The target is an RNA-binding protein from Bacteroidota, or possibly one domain of it.

Target sequence: MAQYSLGAAIQEFLKSSRIRGDIQALQIEQVWAQLMGKTIAKYTERIHIINGTLFITTNVAPLKQELLYQKETIKLRVNEALGKKEIKEVVIQ

Starting nanobody, numbered sequentially and not by an antibody scheme: QLQLVESGGGLVQAGGSMRLSCAASRNVFAYHMGWHRQAPGKQRELVAKILFGDTDYADSVKGRFTISRDNTKNTVYLQMNSLKVEDTAVYYCAARYLLADKEYWGQGTQVTVSS

Predicted complex (target, then binder):
Amino acid sequence: MAQYSLGAAIQEFLKSSRIRGDIQALQIEQVWAQLMGKTIAKYTERIHIINGTLFITTNVAPLKQELLYQKETIKLRVNEALGKKEIKEVVIQ
Amino acid sequence: QLQLVESGGGLVQAGGSMRLSCAASRNVFAYHMGWHRQAPGKQRELVAKILFGDTDYADSVKGRFTISRDNTKNTVYLQMNSLKVEDTAVYYCAARYLLADKEYWGQGTQVTVSS
Repeated sequence: MAQYSLGAAIQEFLKSSRIRGDIQALQIEQVWAQLMGKTIAKYTERIHIINGTLFITTNVAPLKQELLYQKETIKLRVNEALGKKEIKEVVIQ
Repeated sequence: QLQLVESGGGLVQAGGSMRLSCAASRNVFAYHMGWHRQAPGKQRELVAKILFGDTDYADSVKGRFTISRDNTKNTVYLQMNSLKVEDTAVYYCAARYLLADKEYWGQGTQVTVSS
């Protein structure tokens, strides 16, 4: 039986985890554009998920305030579009 | 509660111009604002929409109609040029907040284009 290096196994795990993270980042950007439309997606500087928290960044102050008001609606609709209850919290930056 | 009141409709000759106004009872910056129309015997159709600075139009009115907004007056406009008899309809202003499902509608203003 060939023995696998522990370091090689760790590197393969890290690569696989990073690839899954990249795919998830692309998915959330597409979901966001479908939910909010191209205009709101255009004015969203960054959107990403870290440990069940959806981070949304915008430099448009009125949009930020309105997104803050809608945090629970955003959580529900994003989870619905993802097909699972992945998002536990929404943070507007 | 958001209230929308349309004005500016009336009778106009084909080839003429008209501007509709939609006065909102509050700031509508974070609302999808739109103009719809319903001709006799037809279903209501979207004519133009605006959110922030981005606009979109039905193919039948592109190049002739322009939607715009003055946020300081909480008012949305529809400039209609090169009017045709088939543009005759009741025109409605509509608003929907960001991700909400609720739509707010005005009572409409009649536009009649005579040949």

All structures and binding outcomes here are computational estimates, and none has been measured.

The first round makes H32M in the binder's CDR1, where the histidine only grazes target M36. The variant is predicted to be affinity-lowering, so the starting design remains the current lead. Methionine yields no reliable bound model, which leaves no new contacts from which to explain the loss.

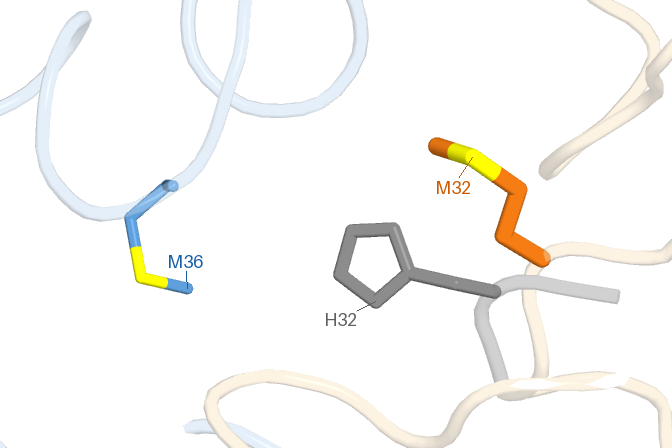
H32M beside target M36, with the old side chain gray, the new one orange and target residues blue, as in all the close-ups. Here and below, any dashes link polar atoms that lie close in one sampled model; only those that persist from model to model count as bonds in the text.

Round two makes G53D in CDR2, at a glycine with no stable contact with the target. Versus the current lead, the variant is predicted to bind better, and it is carried forward. The aspartate just brushes target Y43, while binder A30 gains packing on target P62 and binder F52 leaves target L63. So light a touch hardly explains the gain, which may come partly from an adjustment of the loops.

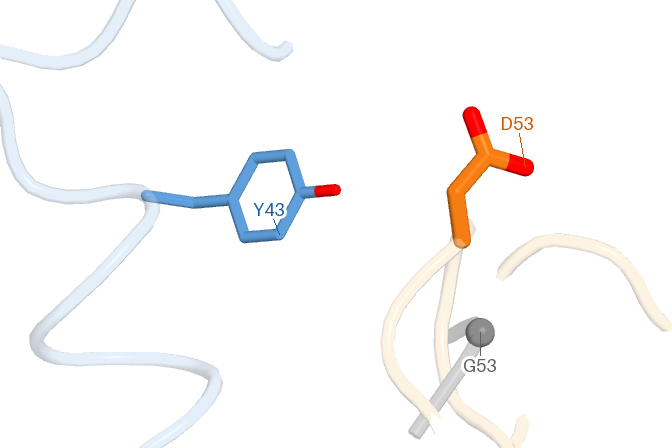
G53D beside target Y43.

Round three makes Y97R in CDR3, where the tyrosine rests against target E66. Introducing it is expected to raise binding, and it joins the lead. The arginine forms a salt bridge with E66 and lies against target Y69. The pose shifts: binder F29 gains target V60, and binder F52 gains target T39 and I40, while binder L98 and L99 lose target L63 and E66, respectively. Pairing the glutamate with a positive charge probably favors this arrangement.

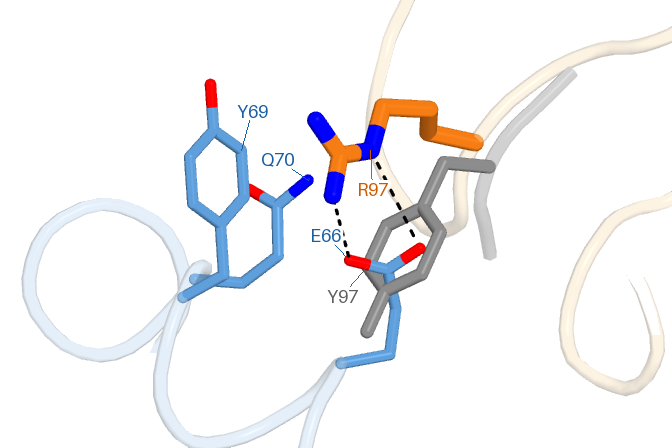
Y97R with target E66, Y69 and Q70, the old binder superimposed on the new pose.

Round four makes A30N in CDR1, where the alanine sits against target E66. The variant shows reduced predicted binding and is dropped. Asparagine keeps that contact and adds a hydrogen bond to E66, but binder F29, F52 and L98 lose their packing on target V60, T39 and M36, respectively. Accommodating the larger side chain apparently costs more than the hydrogen bond returns.

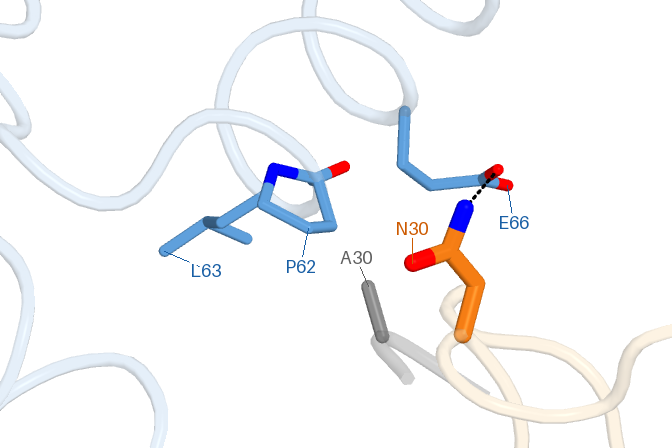
A30N with target P62, L63 and E66.

Round five, R97G, removes the CDR3 side chain that pairs with target E66 and leans on target Y69. The change seems to hurt predicted binding, so arginine stays. Glycine scarcely reaches E66, and the backbone of binder L98 loses its hydrogen bond to target Q70. A new salt bridge from binder D101 to target R77 appears too little to replace the arginine's charge pairing and packing.

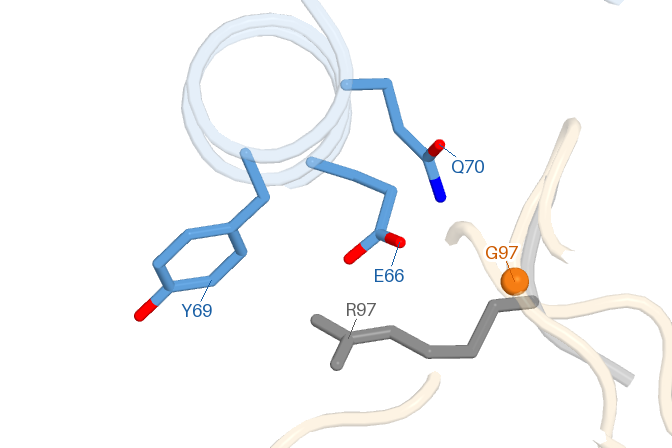
R97G with target E66, Y69 and Q70.

Round six makes L99W in CDR3, where the leucine nestles among the target's helical residues L35, M36, Q70 and T73. The prediction classes it as strongly affinity-lowering, and leucine is retained. No dependable bound arrangement emerges. The indole may be too bulky for a space bordered by helices, although there are no contacts to confirm this.

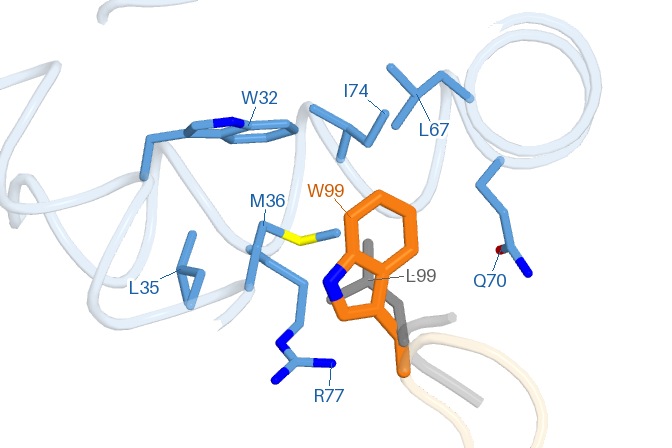
L99W among target W32, L35, M36, L67, Q70, I74 and R77.

Round seven makes R97L, putting a branched hydrocarbon in place of the arginine that engages target E66 and Y69. Against the current lead, it is computed to bind far worse and is discarded. This variant cannot be placed on the target with confidence either. Leucine's inability to form the salt bridge probably contributes, but does not explain why it fares worse than glycine.

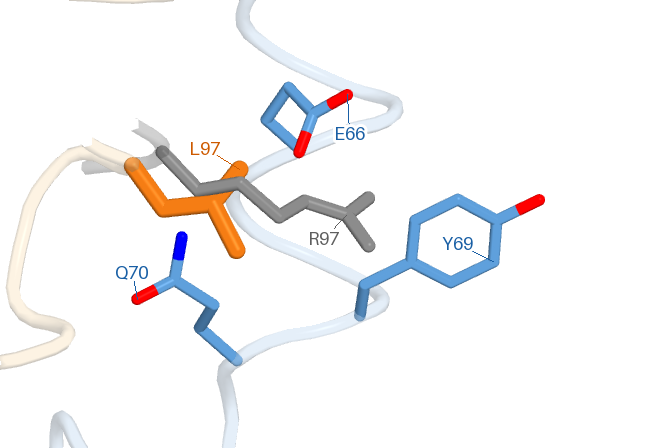
R97L with target E66, Y69 and Q70.

Round eight makes Y31W in CDR1, where the tyrosine has only glancing contact with target E66. Introducing tryptophan is predicted to raise binding, and the variant becomes the lead. The new side chain both packs against E66 and hydrogen-bonds to it, and binder D53 gains a salt bridge with target K42. Closer seating of the ring is a plausible cause, though this round cannot separate the contributions of the new contacts.

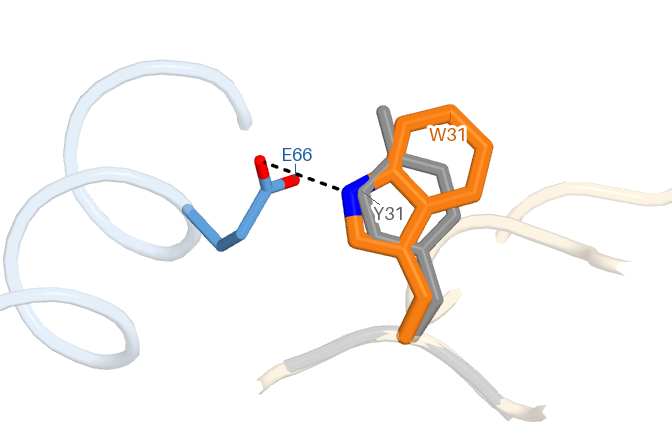
Y31W beside target E66.

Round nine makes A30L, enlarging a CDR1 alanine that now touches target P62, L63 and E66. The variant shows greatly reduced binding in the prediction and is set aside. Leucine touches the same residues, but binder W31 loses its hold on E66 and binder F29 leaves target V60. Binder L99 gains contacts with target Q70, I74 and R77 without rescuing the design. Together with A30N, this suggests that position 30 must be small for its neighbors to reach the target.

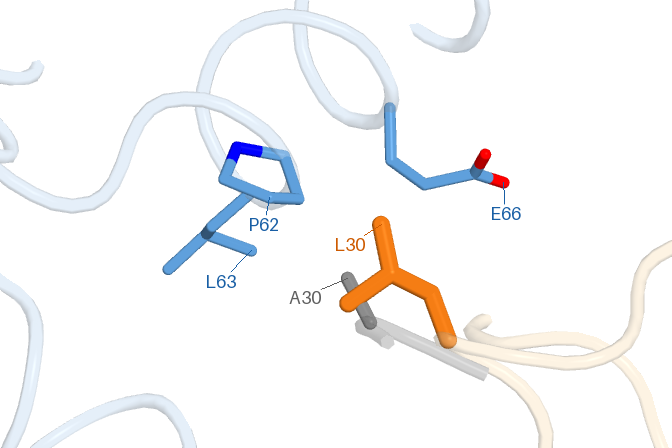
A30L with target P62, L63 and E66.

Round ten makes D101P at a CDR3 aspartate that has no persistent partner on the target. The change seems to do essentially nothing to predicted binding, and the lead keeps aspartate. Proline finds no partner either. Losing a charge and restricting the backbone are presumably tolerated because this position lies outside the main contact surface.

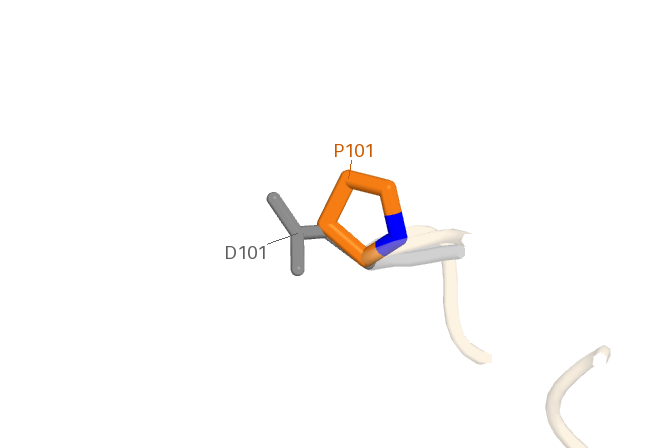
D101P, with no target residue near enough to be drawn.

Round eleven makes L98N in CDR3. The leucine lies on target M36 and I40, and its backbone hydrogen-bonds to target Q70. The variant is computed to be affinity-lowering and is not kept. Asparagine touches target L35 and M36 and hydrogen-bonds to Q70, but no longer covers I40. Binder F52 also loses I40, binder A30 loses target P62, and binder D53 loses a hydrogen bond to target Y43. A polar amide is probably a poor match for this hydrophobic patch.

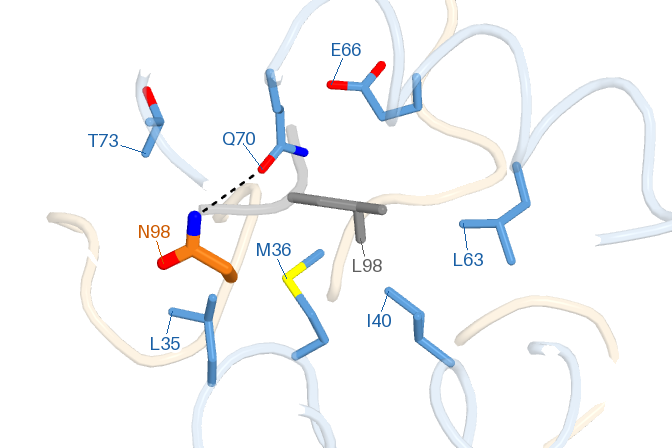
L98N among target residues including L35, M36, I40 and Q70.

Round twelve makes W31K, replacing the CDR1 indole that rests on target E66 and hydrogen-bonds to it. Versus the current lead, the variant is modelled as binding worse, so tryptophan stays. Lysine still lies against E66 and even forms a salt bridge with it. A flexible chain may pack less well than a flat ring, and another positive charge may add little where binder R97 already pairs with the glutamate.

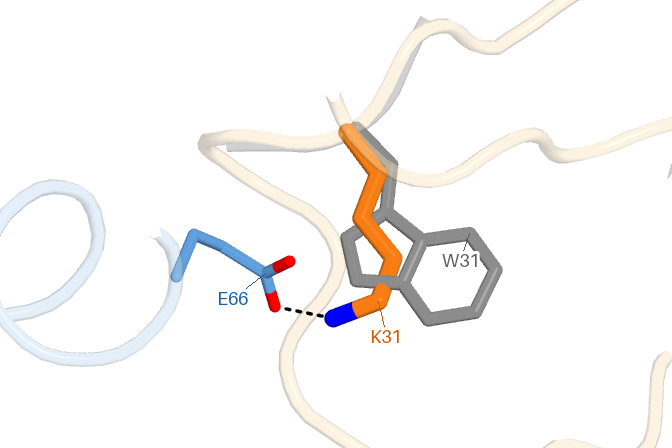
W31K beside target E66.

Round thirteen tries R97L on the lead that now carries W31, again replacing the arginine that contacts target E66 and Y69. Introducing it is expected to lower binding sharply, and it is rejected. This time there is a bound model, in which leucine touches target Q70 instead and binder L99 gains target I74. The hydrogen bond from binder W31 to E66 disappears, as do the salt bridge from binder D53 to target K42 and the packing of binder F29 on target V60. The arginine thus appears to steady the other loops too.

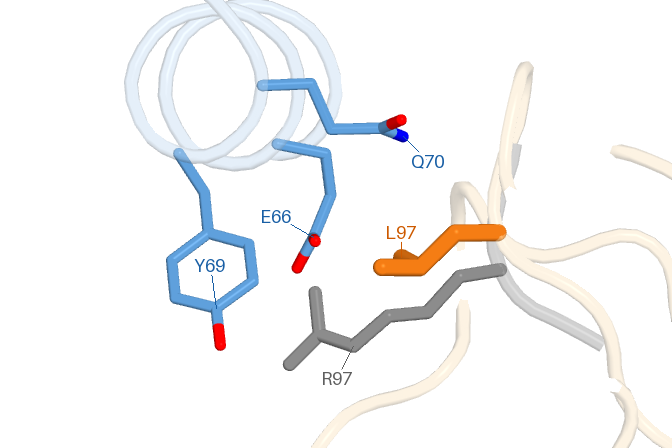
R97L in the W31 background, with target E66, Y69 and Q70.

Round fourteen makes L98T at the CDR3 leucine that covers target M36 and I40 and bonds through its backbone to target Q70. The variant shows weaker modelled binding, and leucine remains. Threonine still reaches M36 and I40 but lacks the bond to Q70, and binder D53 loses its links to target K42 and Y43. As with asparagine, a smaller, more polar residue seems unable to stand in for leucine.

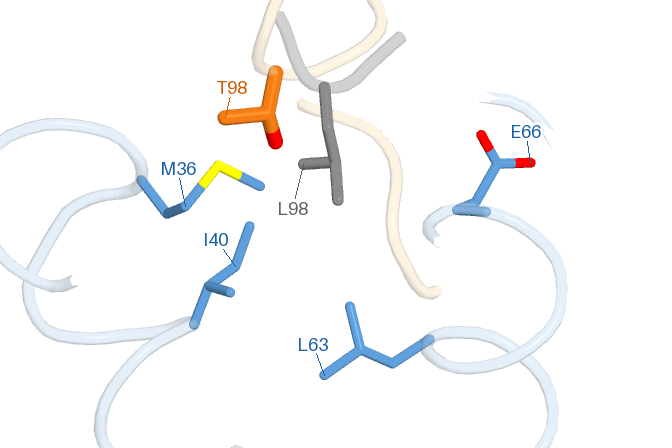
L98T with target M36, I40, L63 and E66.

Round fifteen makes F29L in CDR1, where the phenylalanine spans target V60, in a loop, and P62, in a helix. The change seems to help predicted binding and is carried forward. Leucine keeps P62 while binder F52 takes up V60, and binder A30 lets go of P62. The smaller hydrophobic side chain may leave room for the CDR2 ring to settle more fully on the target.

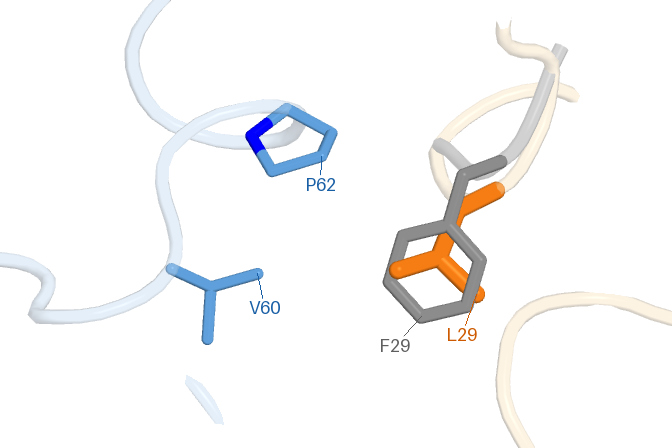
F29L with target V60 and P62.

Round sixteen makes D54T in CDR2, where the aspartate touches target T39 and hydrogen-bonds to it. The variant is predicted to be affinity-preserving, and the lead is left as it is. Threonine reproduces both interactions, which suggests that a short hydrogen-bonding side chain suffices here without a negative charge.

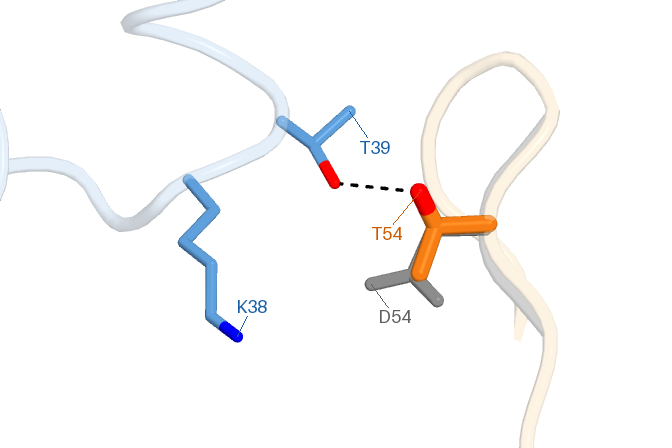
D54T with target K38 and T39.

Round seventeen, K102D, reverses the charge of a CDR3 lysine that makes no lasting contact with the target. Compared with the current lead, it is expected to bind about equally well and is not adopted. Aspartate also stays clear of the target, which probably explains the tolerance. The backbone hydrogen bond from binder L98 to target Q70 is lost at no evident cost.

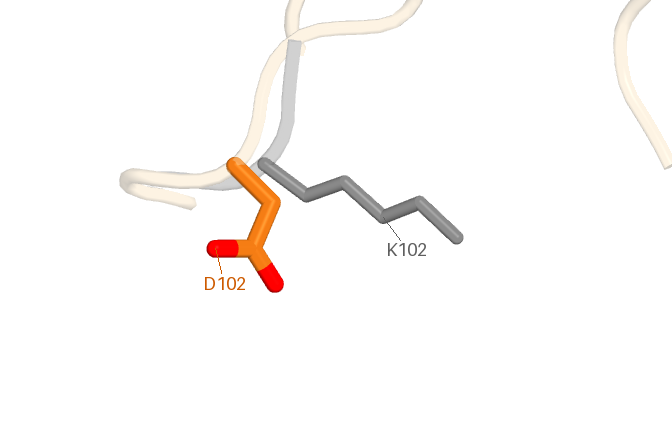
K102D, with no target residue close enough to appear.

Round eighteen makes L99V, shortening the CDR3 leucine that now sits against target L35, M36 and T73. Introducing valine is predicted to lower binding, so leucine is kept. Valine retains M36 and T73 and adds packing on target Q70 and a backbone hydrogen bond to target R77, but misses L35. Binder N27 loses target P62, and binder L98 loses its bond to Q70. With tryptophan also disfavored, the site seems to select for leucine's size and reach.

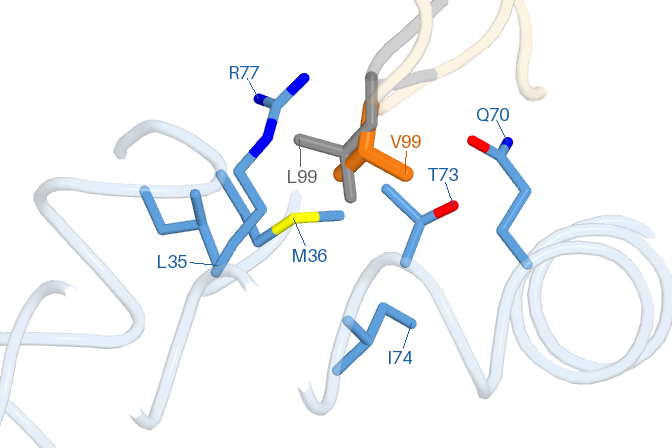
L99V among target L35, M36, Q70, T73, I74 and R77.

Round nineteen makes W31F at the CDR1 tryptophan that packs against and hydrogen-bonds to target E66. The variant shows essentially unchanged predicted binding, and the lead keeps tryptophan. Phenylalanine preserves the packing without the hydrogen bond, so a well-seated ring probably matters more than that bond. The contacts do not reveal why the original tyrosine sits less closely.

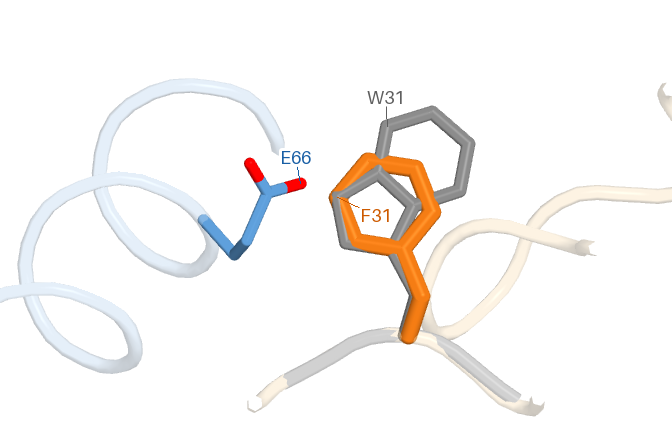
W31F beside target E66.

The best design overall carries F29L, Y31W, G53D and Y97R. It is predicted to bind far better than the starting nanobody, and its interface is modelled with confidence.

Final sequence: QLQLVESGGGLVQAGGSMRLSCAASRNVLAWHMGWHRQAPGKQRELVAKILFDDTDYADSVKGRFTISRDNTKNTVYLQMNSLKVEDTAVYYCAARRLLADKEYWGQGTQVTVSS

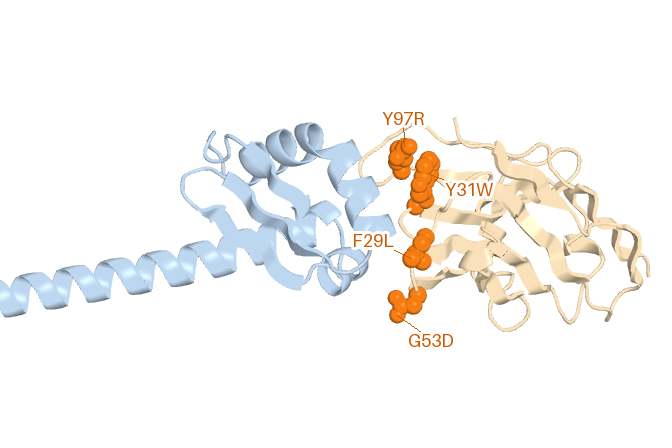
The final complex, with the target pale blue, the binder pale orange and the side chains that differ from the start as orange spheres.

On this mostly helical site, the predictions favor closely fitted hydrophobic side chains supported by charge pairs. In CDR3 they favor arginine at binder position 97, to pair with target E66 and lie on target Y69, and leucines at 98 and 99, to cover target L35, M36, I40 and T73. In CDR1 they favor leucine at 29 against target P62, a small alanine at 30, and tryptophan or phenylalanine at 31 against E66, which also forms a salt bridge with binder R26.

In CDR2 they favor aspartate at 53, facing target K42 and Y43, and accept aspartate or threonine at 54 for the hydrogen bond to target T39. Binder L51 and F52 cover target T39 and I40, with F52 extending to target Y43, V60 and L63, although neither position is tested by substitution. Binder positions 101 and 102 tolerate the changes tried.

The predictions disfavor removing the binder's arginine at 97, enlarging position 30, placing lysine at 31 or methionine at 32, putting a small polar residue at 98, and either enlarging or shortening the leucine at 99. They also give little reward for an added hydrogen bond or salt bridge when it comes at the expense of the surrounding packing.